Engineer: The target is a LytTr DNA-binding domain-containing protein from Chitinophaga: MPTKGGIRKMINSNQIIYIKVHLTNSIIKFSDGHSLVMQLSLKQFEARLPPELFCRTHRNYIVCLDHVISVAESHIAVTAEKEGIPLSENYKKNFYSHFIVI

The starting nanobody, numbered sequentially along its chain, is: EVQLVESGGGVVQPGRSLRLSCAASGFSVSSGPVHWVRQAPGKGLEWIGYIGIGGSTGYNPSLKSLVTISRDDSTNTLYLQMNSLRAEDTAIYYCAKKGRGRIVLNGGMTFGYWGKGTLVTVSS

Modelled complex:
Amino acid sequence: MPTKGGIRKMINSNQIIYIKVHLTNSIIKFSDGHSLVMQLSLKQFEARLPPELFCRTHRNYIVCLDHVISVAESHIAVTAEKEGIPLSENYKKNFYSHFIVI
Amino acid sequence: EVQLVESGGGVVQPGRSLRLSCAASGFSVSSGPVHWVRQAPGKGLEWIGYIGIGGSTGYNPSLKSLVTISRDDSTNTLYLQMNSLRAEDTAIYYCAKKGRGRIVLNGGMTFGYWGKGTLVTVSS
């Protein structure tokens, strides 16, 4: 799947762990540890990314659902990231709709 | 039937190394990510890392310098190498994988298949 921001090679969307807002840009964090800065909003990312694989969790974050390791009350642990990804109240219903909660 | 069986636990002295094994059956360890998770006495579950398709690995950043995950496709076994062991590494160590569909269990973890665990005690 092509990436946004002019990367010429095909990148599997499963390589993306999360996308966050940084200043006026967005940062894509990849599973191999590198990052890419893009001039696209999270709304624009949501329109382009597969909704069955990516979910908005916070006004400043989109997460790849397949990289979610554990879910706590207000944050999500993902692969290869020390700090939790925030999960704000307005996004919880849609986030959990991707999971069977046991 | 998917099964995961951990082994190699025991009592070790601080500063030593230990390699744990996870023998898998009912699926190929090369077909998707398989994870290591541990639970210290009285603590919650802590994700250690995974090895996935093509041998790609990912680690908990707090543990990355202490552990290495590998696998042997011919024996359908994955390994957790732990170095410079400390008393706080005392825990039950599990291997785990995601099941069909996405689930969240009590305790927040998203894995559907677990082994019974192997106990590692780091004690002088």

Analyst: All structures and outcomes here are computed predictions, and none comes from an experiment.

Engineer: Tell me whether M109L, in the binder's CDR3, affects binding.

Analyst: It seems to: predicted binding weakens. Leucine keeps the position hydrophobic but replaces a flexible side chain with a branched one. Neither design is placed reliably on the target, so contacts cannot explain the loss. The start remains the running best.

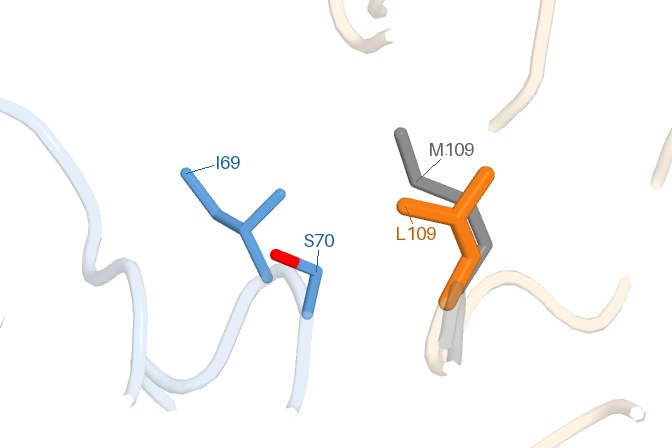
M109L is shown with the old side chain in gray, the new one in orange, and target I69 and S70 in blue. Here and below, any dashes link polar atoms that lie close in one sampled model; the text goes by what most predictions agree on, which may be fewer bonds.

Engineer: Does N106Y+G108T, also in CDR3, favour or disfavour binding?

Analyst: It is predicted to disfavour binding. A small amide becomes an aromatic ring, and a flexible glycine becomes a branched threonine. Either could disturb the loop, but the poses are uncertain and the two effects cannot be separated.

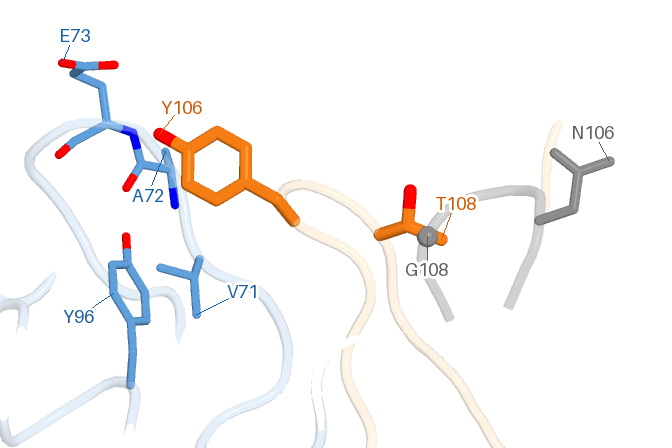
N106Y+G108T is shown with target V71, A72, E73 and Y96, the old binder laid onto the new pose.

Engineer: After Y50R+I103T, does the binder bind more or less avidly?

Analyst: Less avidly, the prediction suggests. CDR2 trades an aromatic ring for a positive charge, while CDR3 trades isoleucine for a smaller, polar residue. With no dependable pose, neither edit can be singled out.

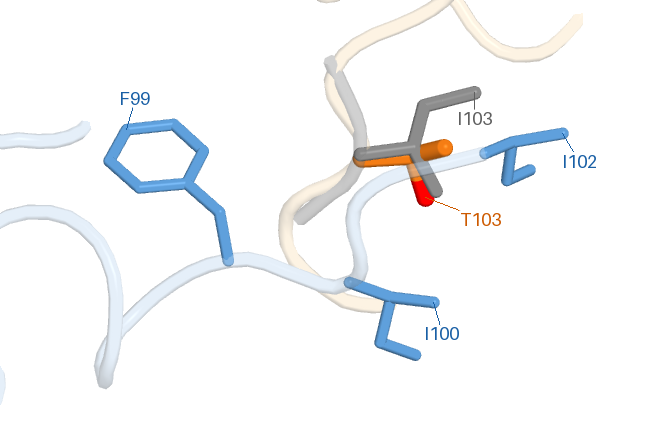
I103T is shown with target F99, I100 and I102.

Engineer: Does the CDR3 pair R102L+T110L affect binding?

Analyst: It seems to: modelled binding weakens. Both edits put leucine in place of a side chain that can form hydrogen bonds. Losing those polar groups may matter, though no partners can be assigned to them in this comparison.

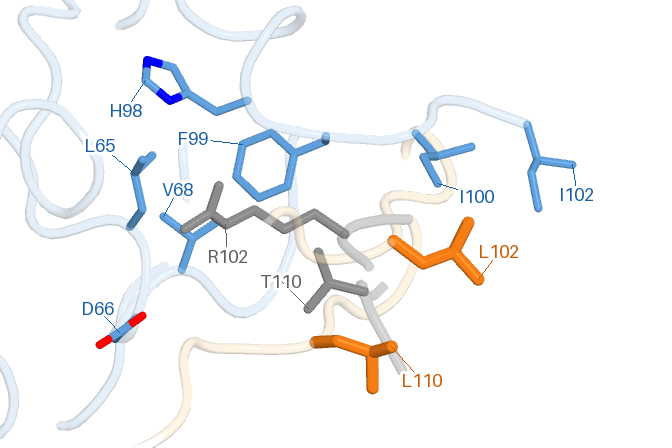
R102L+T110L is shown with target L65, D66, V68, H98, F99, I100 and I102.

Engineer: Comment on whether M109F favours or disfavours binding.

Analyst: It disfavours binding in the prediction. As with leucine, a different hydrophobic side chain fails to improve on methionine, this time a rigid ring. The binder's placement is too uncertain to show why.

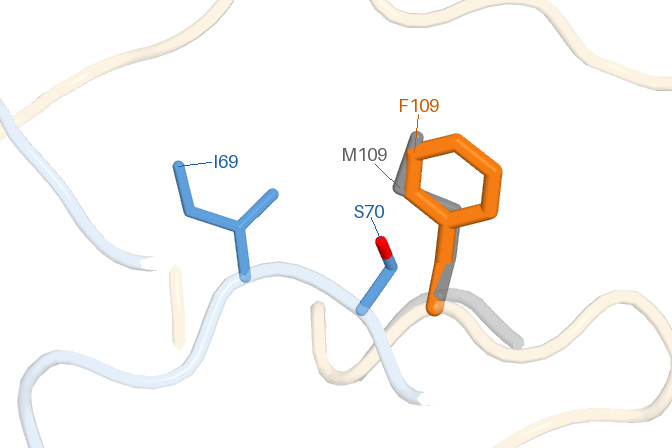
M109F is shown with target I69 and S70.

Engineer: With M109I, is binding more or less avid?

Analyst: Less avid, as computed, again without a trustworthy pose. Isoleucine branches close to the backbone. Together with leucine and phenylalanine, it suggests that hydrophobicity alone is not what binder position 109 needs.

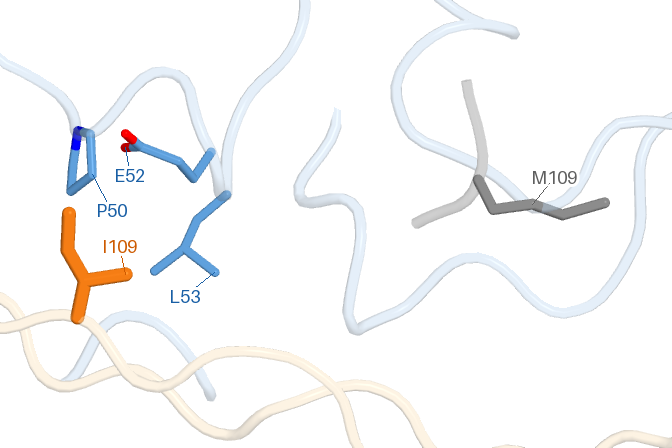
M109I is shown with target P50, E52 and L53, the old binder laid onto the new pose.

Engineer: Tell me whether R102N affects binding.

Analyst: It appears to: predicted binding weakens. Asparagine keeps this CDR3 position polar but gives up arginine's length and charge. Either could matter, and the unsettled geometry cannot distinguish them.

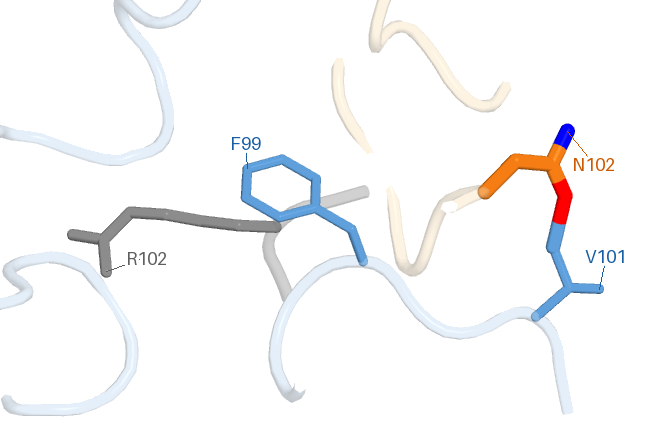
R102N is shown with target F99 and V101, the old binder laid onto the new pose.

Engineer: Does Y50N+R102F favour or disfavour binding?

Analyst: It is expected to disfavour binding. CDR2 loses an aromatic ring, while CDR3 gains one at the cost of a positive charge. There are no reliable contacts to tell which change is responsible.

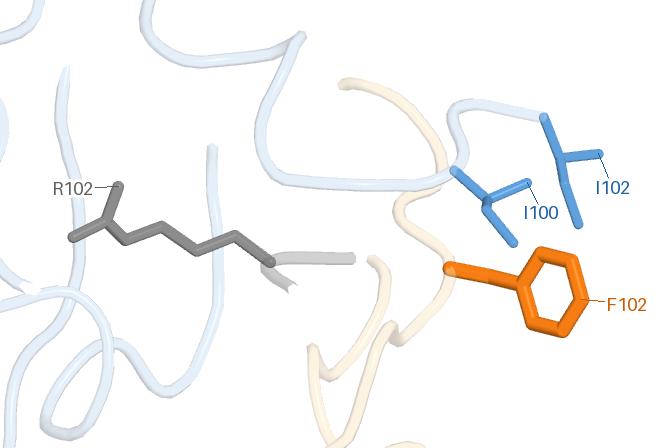
R102F is shown with target I100 and I102, the old binder laid onto the new pose.

Engineer: After K98V, near the beginning of CDR3, is binding more or less avid?

Analyst: Less avid, by prediction. Valine replaces a long side chain ending in a charged amine with a short one that cannot form hydrogen bonds. What either residue touches remains unclear in these poses.

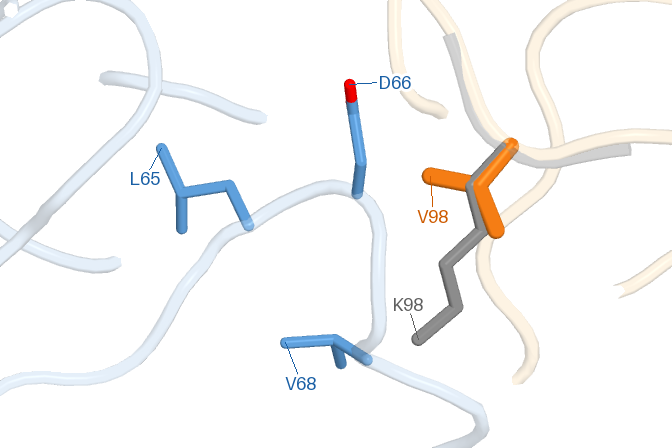
K98V is shown with target L65, D66 and V68, the old binder laid onto the new pose.

Engineer: Does K98Y affect binding?

Analyst: It seems to: computed binding weakens. Tyrosine offers bulk and a hydroxyl, yet it too falls short of lysine. That points to a preference for charge or flexible reach, an inference with no firm pose behind it.

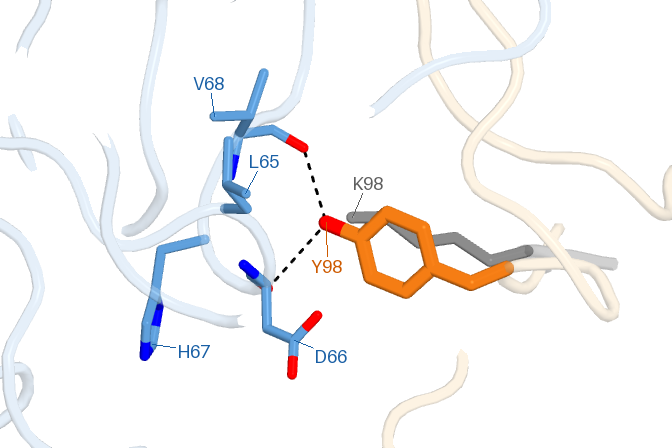
K98Y is shown with target L65, D66, H67 and V68.

Engineer: Comment on whether R102Q favours or disfavours binding.

Analyst: It disfavours binding, as modelled. Glutamine reaches farther than asparagine, but a longer neutral amide still does not replace arginine. The contacts are too doubtful to add an explanation.

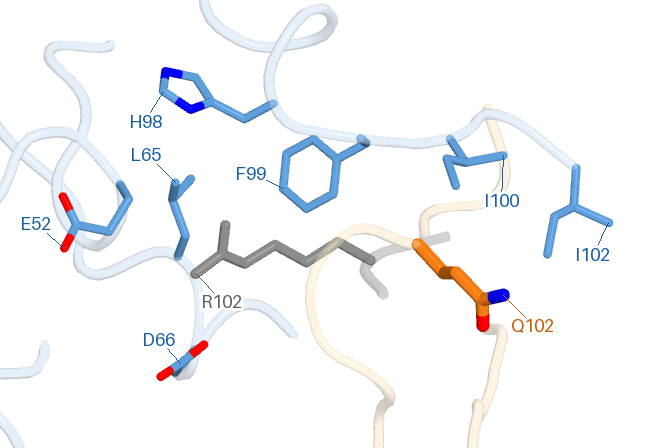
R102Q is shown with target E52, L65, D66, H98, F99, I100 and I102.

Engineer: After R102T, does the binder bind more or less avidly?

Analyst: Less avidly, according to the prediction. Threonine is short, branched and neutral, so this fits a need for arginine's reach or charge, though the pose is unresolved. The start is still the running best.

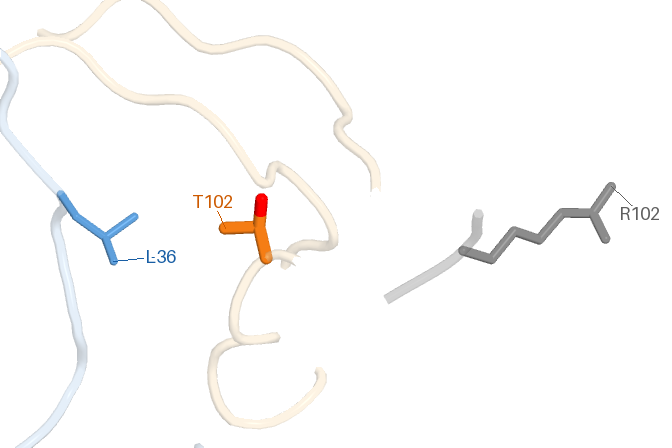
R102T is shown with target L36, the old binder laid onto the new pose.

Engineer: Tell me whether I103Q, in CDR3, affects binding.

Analyst: It seems to: predicted binding improves greatly. With isoleucine the binder has no dependable placement, whereas Q103 has defined contacts. Its side chain hydrogen-bonds to the backbone of target L65 and rests against target F99, while its backbone pairs with that of target I100.

Glutamine has a nonpolar stem suited to lying against a ring, and a polar tip that isoleucine lacks. That combination plausibly anchors the loop. The earlier threonine may be too short to do this, although Y50R clouds that comparison. I103Q is carried forward in the new running best.

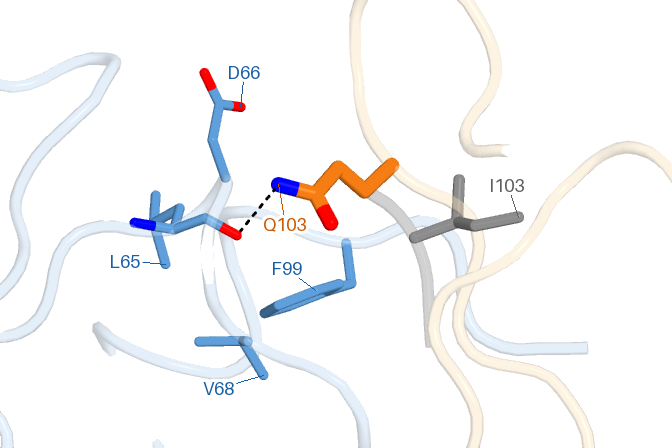
I103Q is shown with target L65, D66, V68 and F99, the old binder laid onto the new pose.

Engineer: On that background, does P33R+M109S favour or disfavour binding?

Analyst: It is predicted to favour binding. In CDR1, P33 has no consistent contact with the target. R33 reaches it, forming a salt bridge with target D66 and hydrogen bonds to target H67 and the backbone of target N14. Arginine's length and charged, hydrogen-donating tip suit this polar patch.

In CDR3, S109 only grazes target I69 and S70, as methionine does. The contacts make P33R a plausible source of the gain, but no variant isolates it. Both edits join the running best.

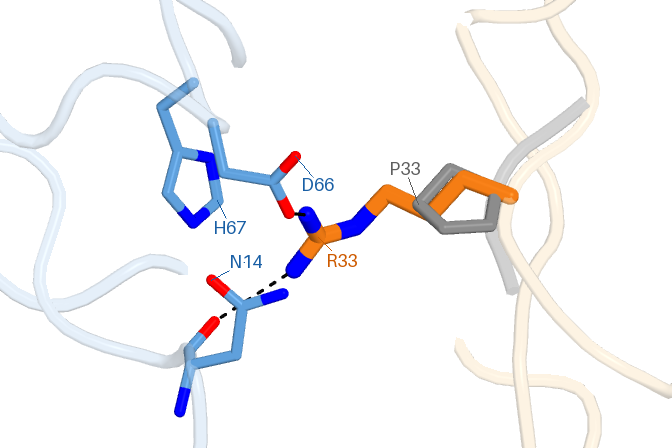
P33R is shown with target N14, D66 and H67.

Engineer: After Y50L+L105W, is binding more or less avid?

Analyst: Far less avid, as predicted. In CDR2, Y50 lies against target T79, while leucine there makes no lasting contact. In CDR3, L105 nestles among target V71, Y96 and F99, and its backbone hydrogen-bonds to those of target I100 and I102. W105 loses all of this and simply leans on target I102. Neighbouring binder N106 also loses its contact with that residue.

Tryptophan may be too large for the space leucine fills, pulling the paired backbones apart. The loss at position 50 could contribute too. Neither edit is kept.

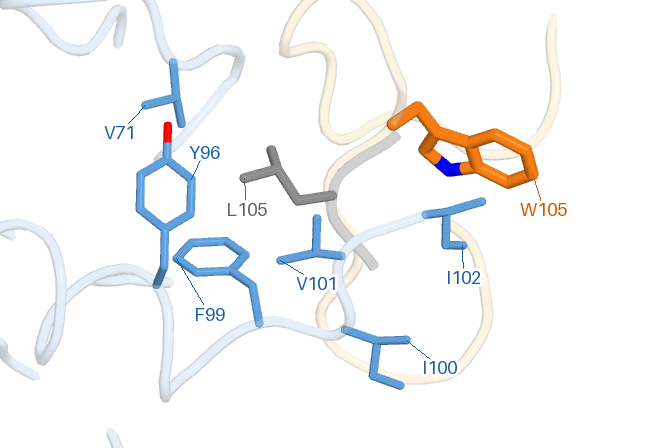
L105W is shown with target V71, Y96, F99, I100, V101 and I102.

Engineer: Does G99R, in CDR3, affect binding?

Analyst: It appears to: modelled binding improves. Binder G99 has no stable target contact, and R99 only brushes target I100, which hardly explains the gain. Replacing glycine might restrict the loop's motion, but that is conjecture. G99R joins the running best.

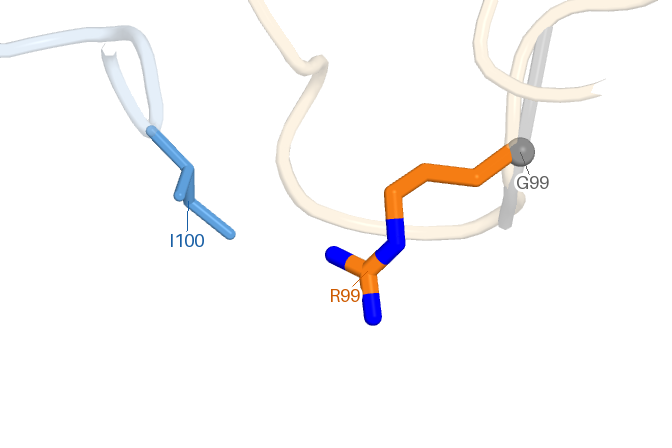
G99R is shown with target I100.

Engineer: Comment on whether R102F, as a single edit to this running best, favours or disfavours binding.

Analyst: It disfavours binding in the prediction. Binder R102 lies against target I100 and hydrogen-bonds to the backbone of target S97. Phenylalanine keeps the packing but cannot make that bond. Nearby, binder Q103 exchanges its hydrogen bond to target L65 for simple packing, and binder K98 gains packing against target D66.

The added packing apparently does not repay the lost hydrogen bonds. Since asparagine, glutamine and threonine also fare worse on the starting background, the position probably needs arginine's reach or charge as well as polarity. The edit is dropped.

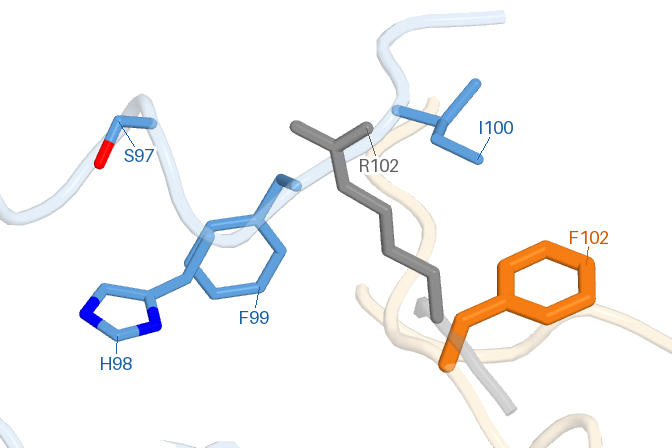
R102F is shown with target S97, H98, F99 and I100.

Engineer: Which variant ranks best overall?

Analyst: The one carrying P33R+G99R+I103Q+M109S. It is predicted to bind far better than the start, and its interface is modelled with confidence. Its sequence is: EVQLVESGGGVVQPGRSLRLSCAASGFSVSSGRVHWVRQAPGKGLEWIGYIGIGGSTGYNPSLKSLVTISRDDSTNTLYLQMNSLRAEDTAIYYCAKKRRGRQVLNGGSTFGYWGKGTLVTVSS

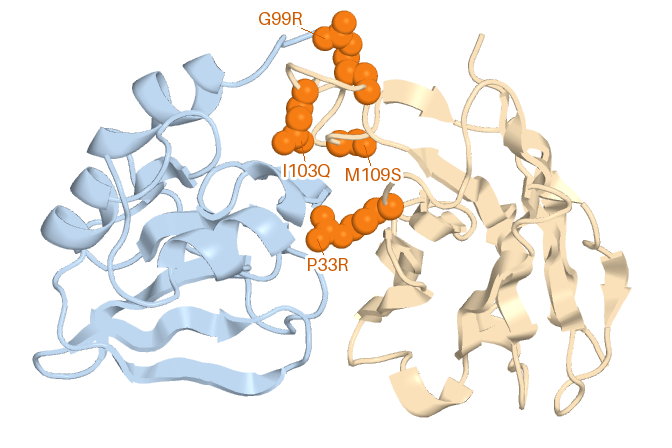
The whole final complex is shown with the target in pale blue, the binder in pale orange, and side chains that differ from the start as orange spheres.

Engineer: What does this target want from a binder?

Analyst: The predictions favour a CDR3 that pairs with the target's backbone. Binder Q103 and L105 do so along target I100 and I102, while binder G108 and T110 pair with target V71 and I69. Polar side chains reach the target's backbone too: glutamine at 103 to target L65, arginine at 102 to target S97, lysine at 98 to target V68, and threonine at 110 to target V68 and I69. In CDR1, arginine at 33 bonds to target N14 and H67, although its salt bridge is absent from the final model.

Hydrophobic packing accompanies these bonds. Leucine at 105 fits against target V71, Y96, F99 and V101. Binder V104 and N106 cover target I102, and binder F111 meets target I69. Outside CDR3, Y50 rests on target T79, while framework W47 and P61 extend the contact along the target loop from T79 to K82.

The predictions also favour arginine over glycine at 99 and accept serine at 109 alongside P33R, for reasons the contacts leave open. They argue against neutral replacements for K98 or R102, and against leucine, isoleucine or phenylalanine at 109. With less certainty, because those edits come in pairs, they also discourage removing the ring at 50 or adding bulk at 105, 106, 108 and 110.